Q: The target is bacterial large ribosomal subunit protein uL22: MEAKASVTNIRITPQKAKLVVDLVRGKNVQDALDLLSFTNKSTSPVLSKLIKSATANATNNFKMDETKLYIKEIWVGPGRTLKRFRPANKGSAHKILKRTCHINIVVSDER

The starting minibinder is: HHEGDDDDEAAKEAFKRRITARTEALLEEIVAADGRIYAEYDGEESEALSRWLIARIVDTMLANGEISEKDIDPAEMIILHAIFDFFDQ

Predicted structure:
Amino acid sequence: MEAKASVTNIRITPQKAKLVVDLVRGKNVQDALDLLSFTNKSTSPVLSKLIKSATANATNNFKMDETKLYIKEIWVGPGRTLKRFRPANKGSAHKILKRTCHINIVVSDER
Amino acid sequence: HHEGDDDDEAAKEAFKRRITARTEALLEEIVAADGRIYAEYDGEESEALSRWLIARIVDTMLANGEISEKDIDPAEMIILHAIFDFFDQ
């Protein structure tokens, strides 16, 4: 059985998110949460909350055993690009682009 | 067994600081040896370079006995985020 969760428009570039996601793909949920606890970067709390959300869906909706859950699929998609402006020269503004991403997860109790 | 939650958290923080500091030192050596690495790391297209750096730093730490095989996964997490910080300046 599978349970899903997603988060959208997180202010991290898709490339950086992919690298973090790769480090937890395929791991047991508890192991993934433990690994994410080794960093205090903002990506780790977001991904930890996403894993916990999928876990809650699995246990509440499908009565799956949390100790058997693993990250079966996890992937990153591009989100919207945010526009920001900064003073650059006298009386002018400089446009800065801030990328976002979407992160999607599937947890399962069957390998 | 542990004596308390503070001891576990202190051990994780000590490990994090040691791996972070060592990663920063190794990155400085790598960039000094090949300045093209710094010029080519532009954030948006640095995925392959980041993977290469992680592998090289992990291999170096293993070869020098600075980490053991059981530490690879937590070390990679710390190394990756140290790489992010090193190049985001």

All structures and binding changes here are computed predictions, not observations.

Does binding go up, down or stay flat with L80K+H81Y? In binder helix 4, Leu80 rests against target Leu19, Val20 and Leu23, and His81 against target Val20, Thr39 and Lys41.

A: Predicted binding goes sharply down, with no reliable bound arrangement. Burying lysine's charge among hydrocarbon side chains is probably costly, though the tyrosine may contribute. The starting design remains the template, the best so far, on which new edits are made.

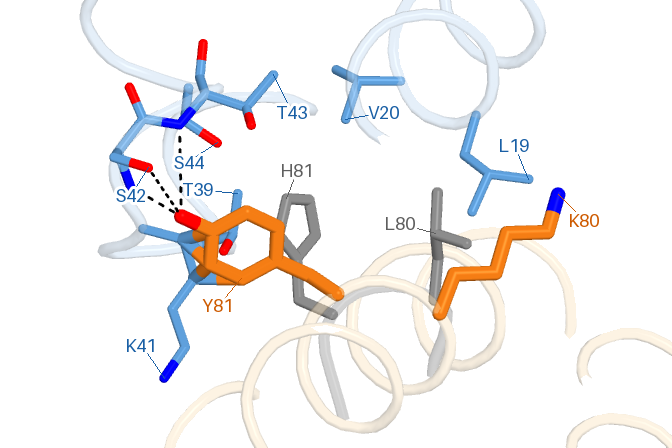
L80K+H81Y near target Leu19, Val20, Thr39 and Lys41, with old side chains gray, new ones orange and target residues blue. Throughout, dashed lines are the polar contacts of just the one model drawn; the text counts only contacts that most of the models share.

Q: Would D73F+F84Q make a stronger or weaker binder? In helix 4, Asp73 pairs with target Lys27 and touches Leu35, while Phe84 covers target Lys16, Leu19 and Val20.

A: Much weaker, by prediction, and the binder's placement becomes uncertain. A salt bridge and an aromatic contact are removed together, so either could matter.

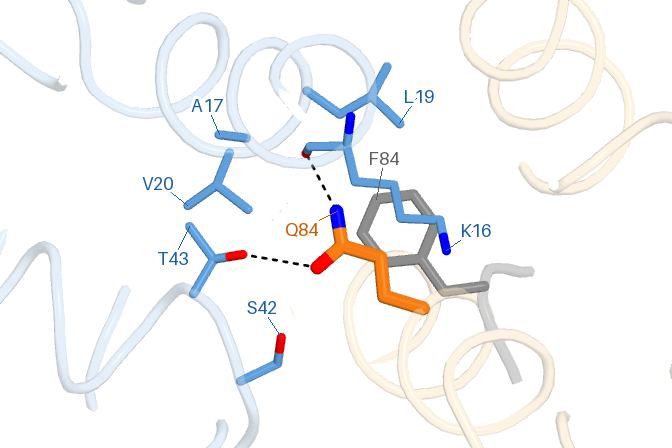
F84Q beside target Lys16, Leu19 and Val20.

Q: Say we make E44S+L80D. Besides Leu80, this replaces loop residue Glu44, which has a salt bridge to target Arg99 and a backbone hydrogen bond to target Gln15. Gain, loss or no real change?

A: A large predicted loss. No convincing complex emerges, plausibly because aspartate would have to shed water to enter Leu80's hydrophobic site.

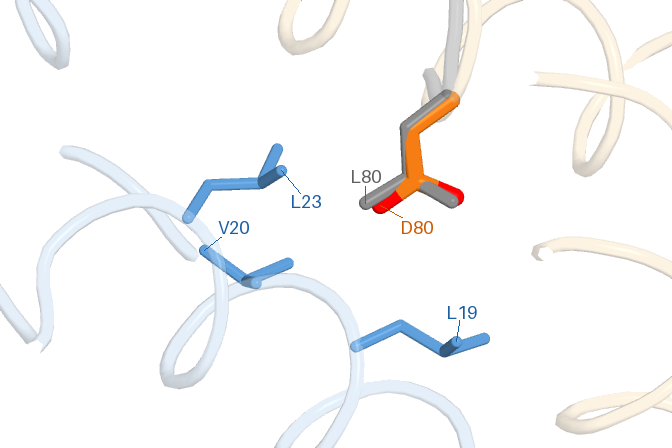
L80D laid onto the earlier pose, by target Leu19, Val20 and Leu23.

Q: How would binding shift with L80A+D88N, changing that leucine and Asp88, the helix 4 charge partner of target Lys16?

A: It is expected to weaken greatly, leaving no dependable pose. Alanine is nonpolar but may be too short to fill the site, and asparagine cannot keep the salt bridge.

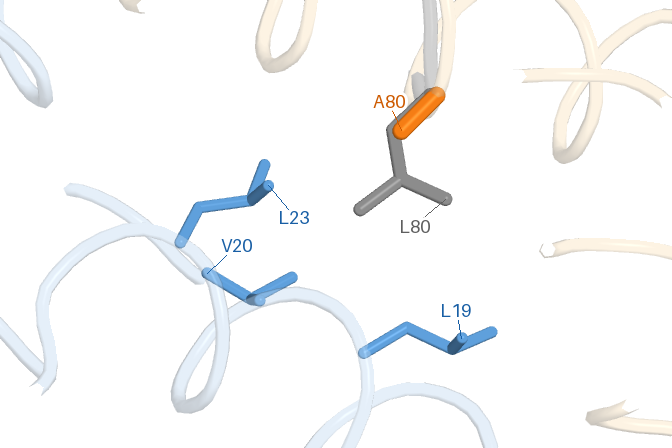
L80A laid onto the earlier pose, facing target Leu19, Val20 and Leu23.

Q: Does K12S+D88Q strengthen binding? Along with Asp88, it changes Lys12 in helix 1, which pairs with target Asp34, hydrogen-bonds to Ser37 and leans on Phe38.

A: No, modelled binding gets far weaker, and the new contacts cannot be trusted. Both edits remove salt bridges, which suggests that charge pairing helps position the binder.

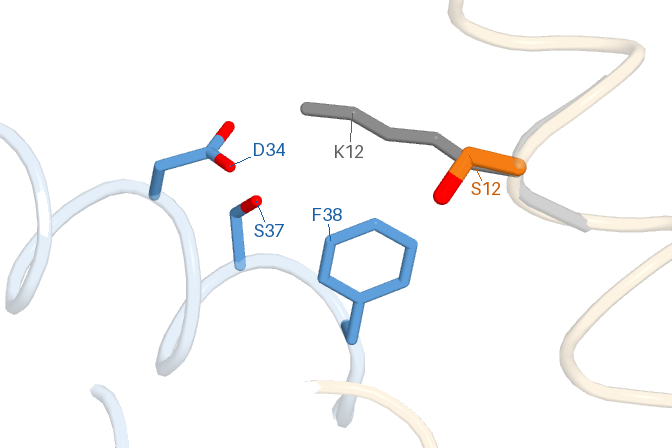
K12S laid onto the earlier pose, near target Asp34, Ser37 and Phe38.

Q: Do we lose affinity with G43T+D85Q? Loop residue Gly43 grazes target Gln15, and Asp85 in helix 4 forms a salt bridge with target Lys41.

A: No, predicted affinity is about the same, and the template stays. Thr43 finds no steady partner, Gln85 only brushes target Lys41, and binder Glu44 loses its hydrogen bond to target Gln15. That bond and this salt bridge appear dispensable.

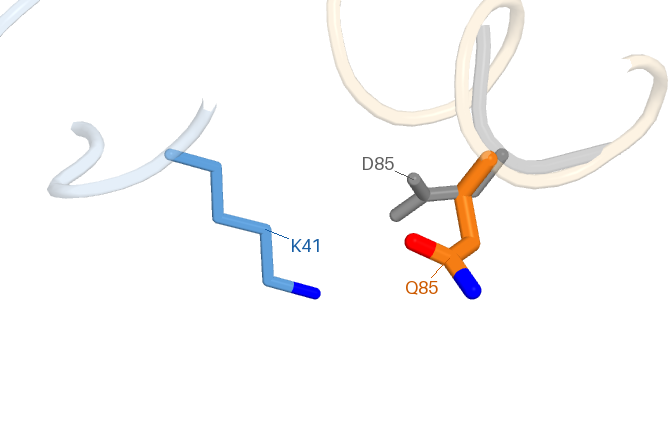
D85Q beside target Lys41.

Q: Up, down or flat for E44R+I78A? Glu44 pairs with target Arg99, and Ile78 in helix 4 sits against target Phe38.

A: Far down in the prediction, without a credible pose. The new arginine might repel target Arg99, and alanine would cover less of Phe38.

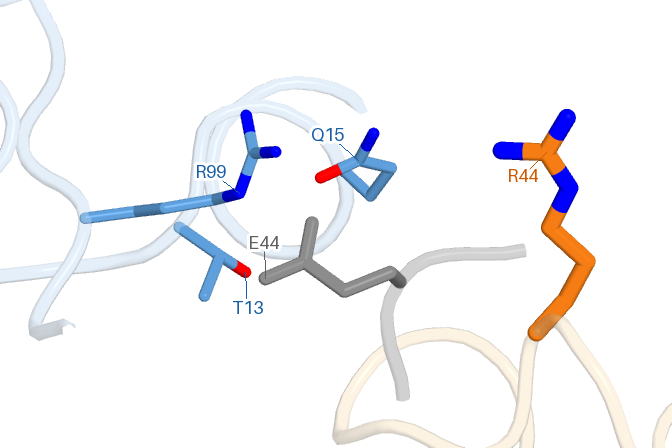
E44R laid onto the earlier pose, with target Thr13, Gln15 and Arg99.

Q: Is D6L+K16R stronger or weaker? Both lie in helix 1, where Asp6 has no steady target contact and Lys16 skims target Phe38, Thr39 and Asn40.

A: Stronger, as computed, so this design becomes the template. Leu6 makes no lasting contact, Arg16 just grazes target Phe38, and binder Glu44 loses its bond to target Gln15. These contacts do not explain the gain.

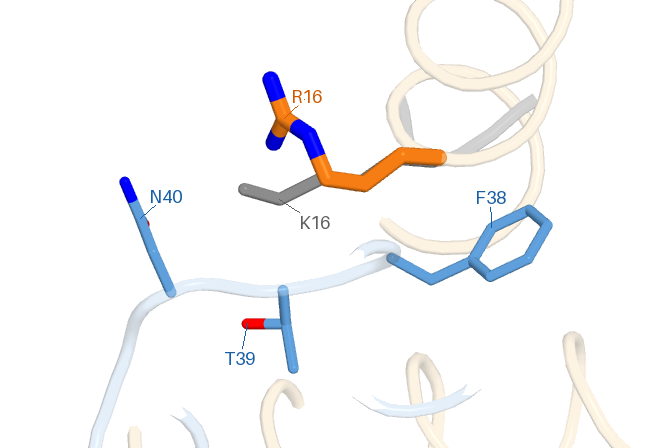
K16R near target Phe38, Thr39 and Asn40.

Q: Gain, loss or no change from E44R+R51L? Glu44 now lacks a steady partner, while Arg51 in helix 3 lies against target Leu19 and pairs with Asp22.

A: A heavy predicted loss, with the binding geometry unresolved. Leucine cannot replace the salt bridge, but E44R has now appeared in two much poorer designs and may share responsibility.

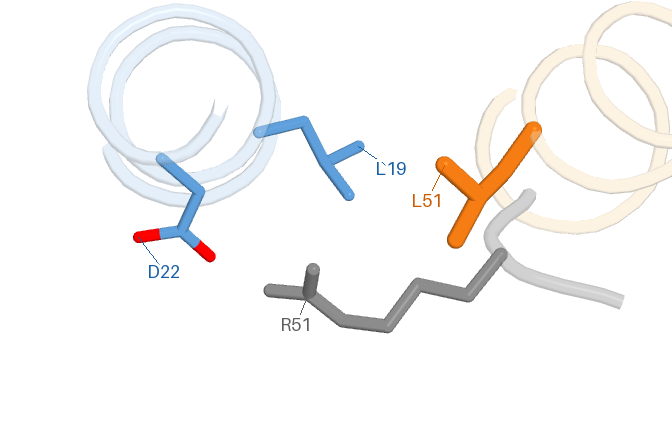
R51L laid onto the earlier pose, by target Leu19 and Asp22.

Q: How would G43N+E76W shift binding? Gly43 has no stable contact in this template, and Glu76 in helix 4 lightly touches target Leu23.

A: It is predicted to weaken. Trp76 reaches target Leu19 and Leu23, binder Glu44 meets target Thr13, and binder Asn43, Ser46 and Glu47 gain backbone hydrogen bonds to target Gln15. However, binder Ser50, Leu80 and His81 lose contact with target Leu19, Leu23 and Val20, respectively. The additions seem to displace more valuable packing.

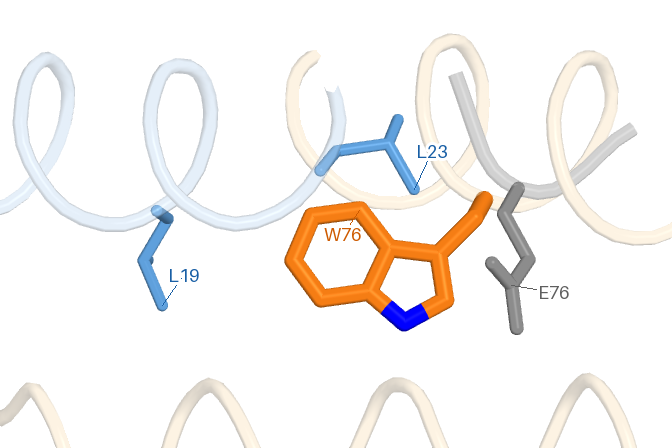
E76W with target Leu19 and Leu23.

Q: Does E76Q+M77A strengthen binding? Next to Glu76, Met77 nestles among target Leu23, Leu35, Leu36 and Thr39.

A: No, computed binding gets weaker. Gln76 still only skims target Leu23, Ala77 retains just Leu35, and binder His81 loses target Val20. Shortening methionine probably leaves a hydrophobic hollow unfilled, though that edit is not isolated.

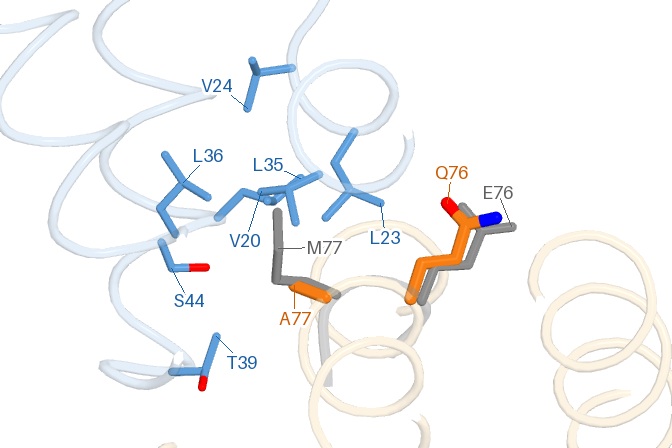
E76Q+M77A among target Leu23, Leu35, Leu36 and Thr39.

Q: Do we lose affinity with K12Y+L80W? Lys12 still engages target Asp34, Ser37 and Phe38, and Leu80 covers target Leu19, Val20 and Leu23.

A: Yes, predicted affinity falls steeply, and no clear pose remains. Tryptophan may be too bulky for the leucine's site, and tyrosine has no charge to offer target Asp34.

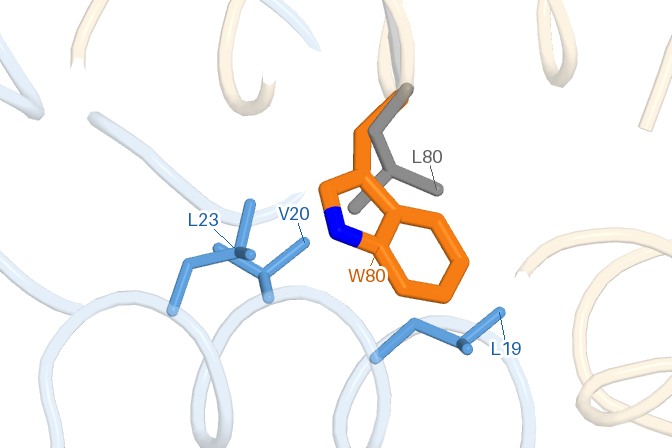
L80W laid onto the earlier pose, against target Leu19, Val20 and Leu23.

Q: Up, down or flat with E47P+D85A? Glu47 in helix 3 touches target Leu19, and Asp85 pairs with target Lys41.

A: Down, according to the prediction. Pro47 makes only glancing contact with target Gln15 and Leu19, and Ala85 has no steady partner. Reduced packing, proline's tendency to disturb helices or the missing salt bridge could contribute.

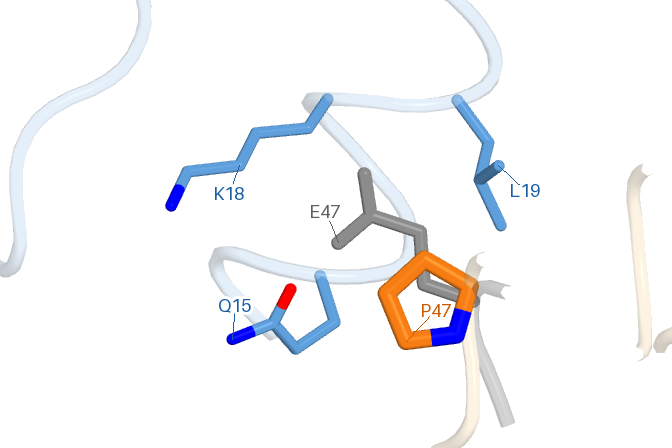
E47P near target Gln15, Lys18 and Leu19.

Q: Stronger or weaker with I78V+D85A, which combines that same alanine with an edit to the isoleucine against target Phe38?

A: Neither; modelled binding is comparable, so the template stands. Val78 scarcely reaches target Phe38, and Ala85 again lacks a partner. This tolerance of D85A points toward proline as the previous design's problem.

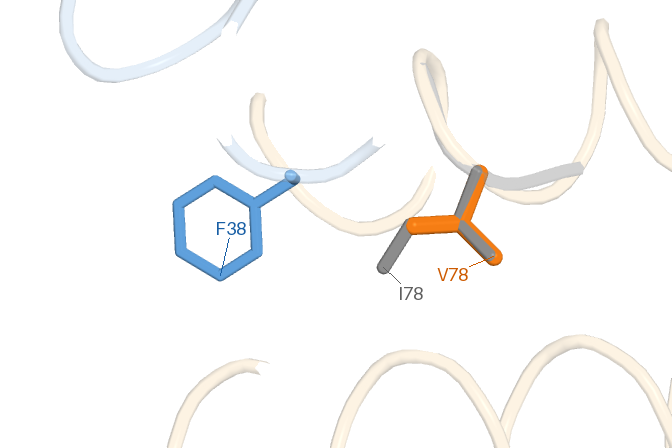
I78V beside target Phe38.

Q: Say we introduce Y38R+E76R. Binder Tyr38, in helix 2, has no steady target contact, and Glu76 brushes target Leu23. Gain, loss or no change?

A: A predicted gain, and both edits join the template. Arg76 settles against target Leu23, while Arg38 makes no regular contact. Arginine's long side chain may cover the leucine while keeping its charge in water, but an indirect effect of Y38R is also possible.

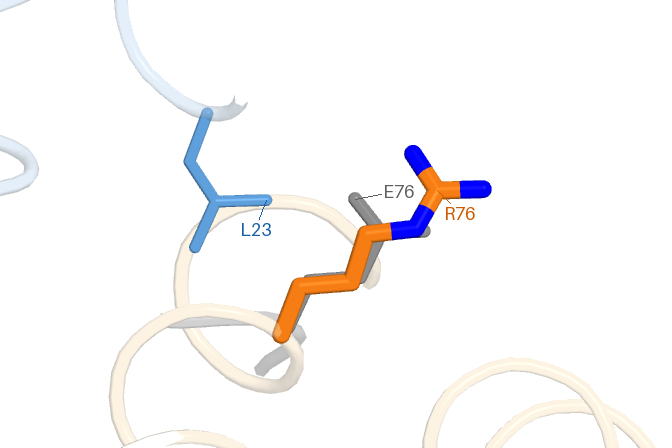
E76R beside target Leu23.

Q: How would binding shift with E44P+S68T, at two loop positions without stable target contacts?

A: It is expected to strengthen, making this design the template. Neither new residue engages the target, and binder Met77 loses target Thr39, so the contacts offer no explanation. Proline might stiffen its loop, but that is conjecture.

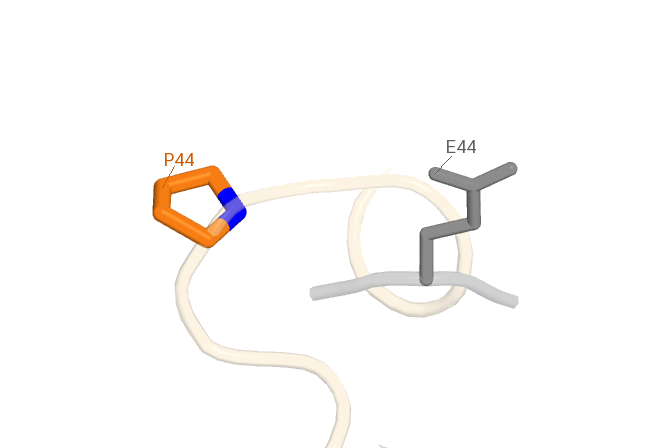
E44P with the old binder laid onto the new pose and no target residue close enough to draw.

Q: Does R36E+H81F strengthen binding? Arg36 in helix 2 has no steady target partner, and His81 meets target Val20, Thr39 and Lys41.

A: No, predicted binding stays about the same, and neither edit is kept. Glu36 remains unengaged, while Phe81 preserves histidine's contacts and adds target Thr43. Either ring seems to fit.

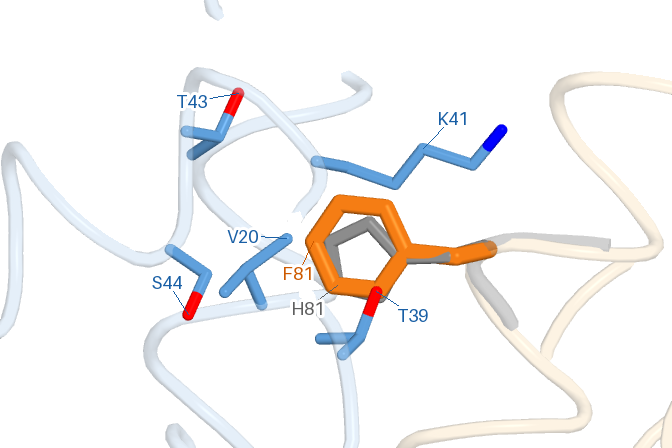
H81F among target Val20, Thr39, Lys41 and Thr43.

Q: Which design is best overall?

A: The one carrying D6L+K16R+Y38R+E44P+S68T+E76R, predicted to bind far better than the start, with a confidently modelled interface: HHEGDLDDEAAKEAFRRRITARTEALLEEIVAADGRIRAEYDGPESEALSRWLIARIVDTMLANGEITEKDIDPARMIILHAIFDFFDQ

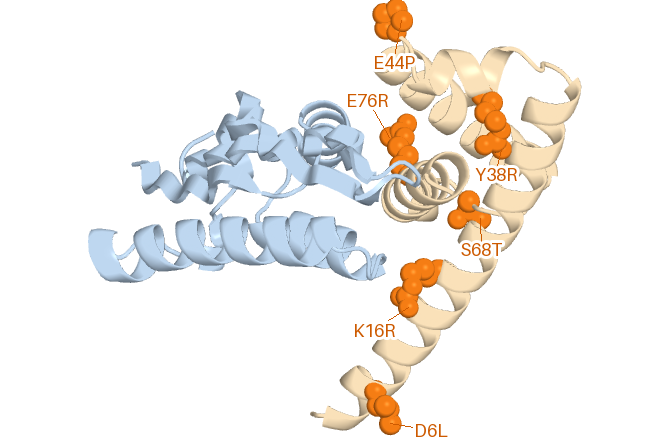
The final complex, with the target pale blue, the binder pale orange and side chains that differ from the start as orange spheres.

Q: What does this target want from a binder?

A: The predictions favor a hydrophobic face on helix 4, with Met77, Leu80 and Phe84 covering the patch around target Leu19, Val20, Leu23 and Leu35. Position 80 seems to need a medium nonpolar side chain, since charged, smaller and larger replacements all fare very poorly, though always alongside another edit. Position 81 accepts histidine or phenylalanine, and 78 isoleucine or valine. Binder Phe15 and Pro74 help cover target Phe38, and Arg76 appears to suit the edge by target Leu23.

Around that core, the favored designs keep binder Lys12, Arg51, Asp73 and Asp88 paired with target Asp34, Asp22, Lys27 and Lys16, respectively, whereas binder Asp85 looks optional. The predictions argue against burying charge in the core, shrinking its main side chains, placing proline at binder position 47, or adding contacts at the expense of existing packing.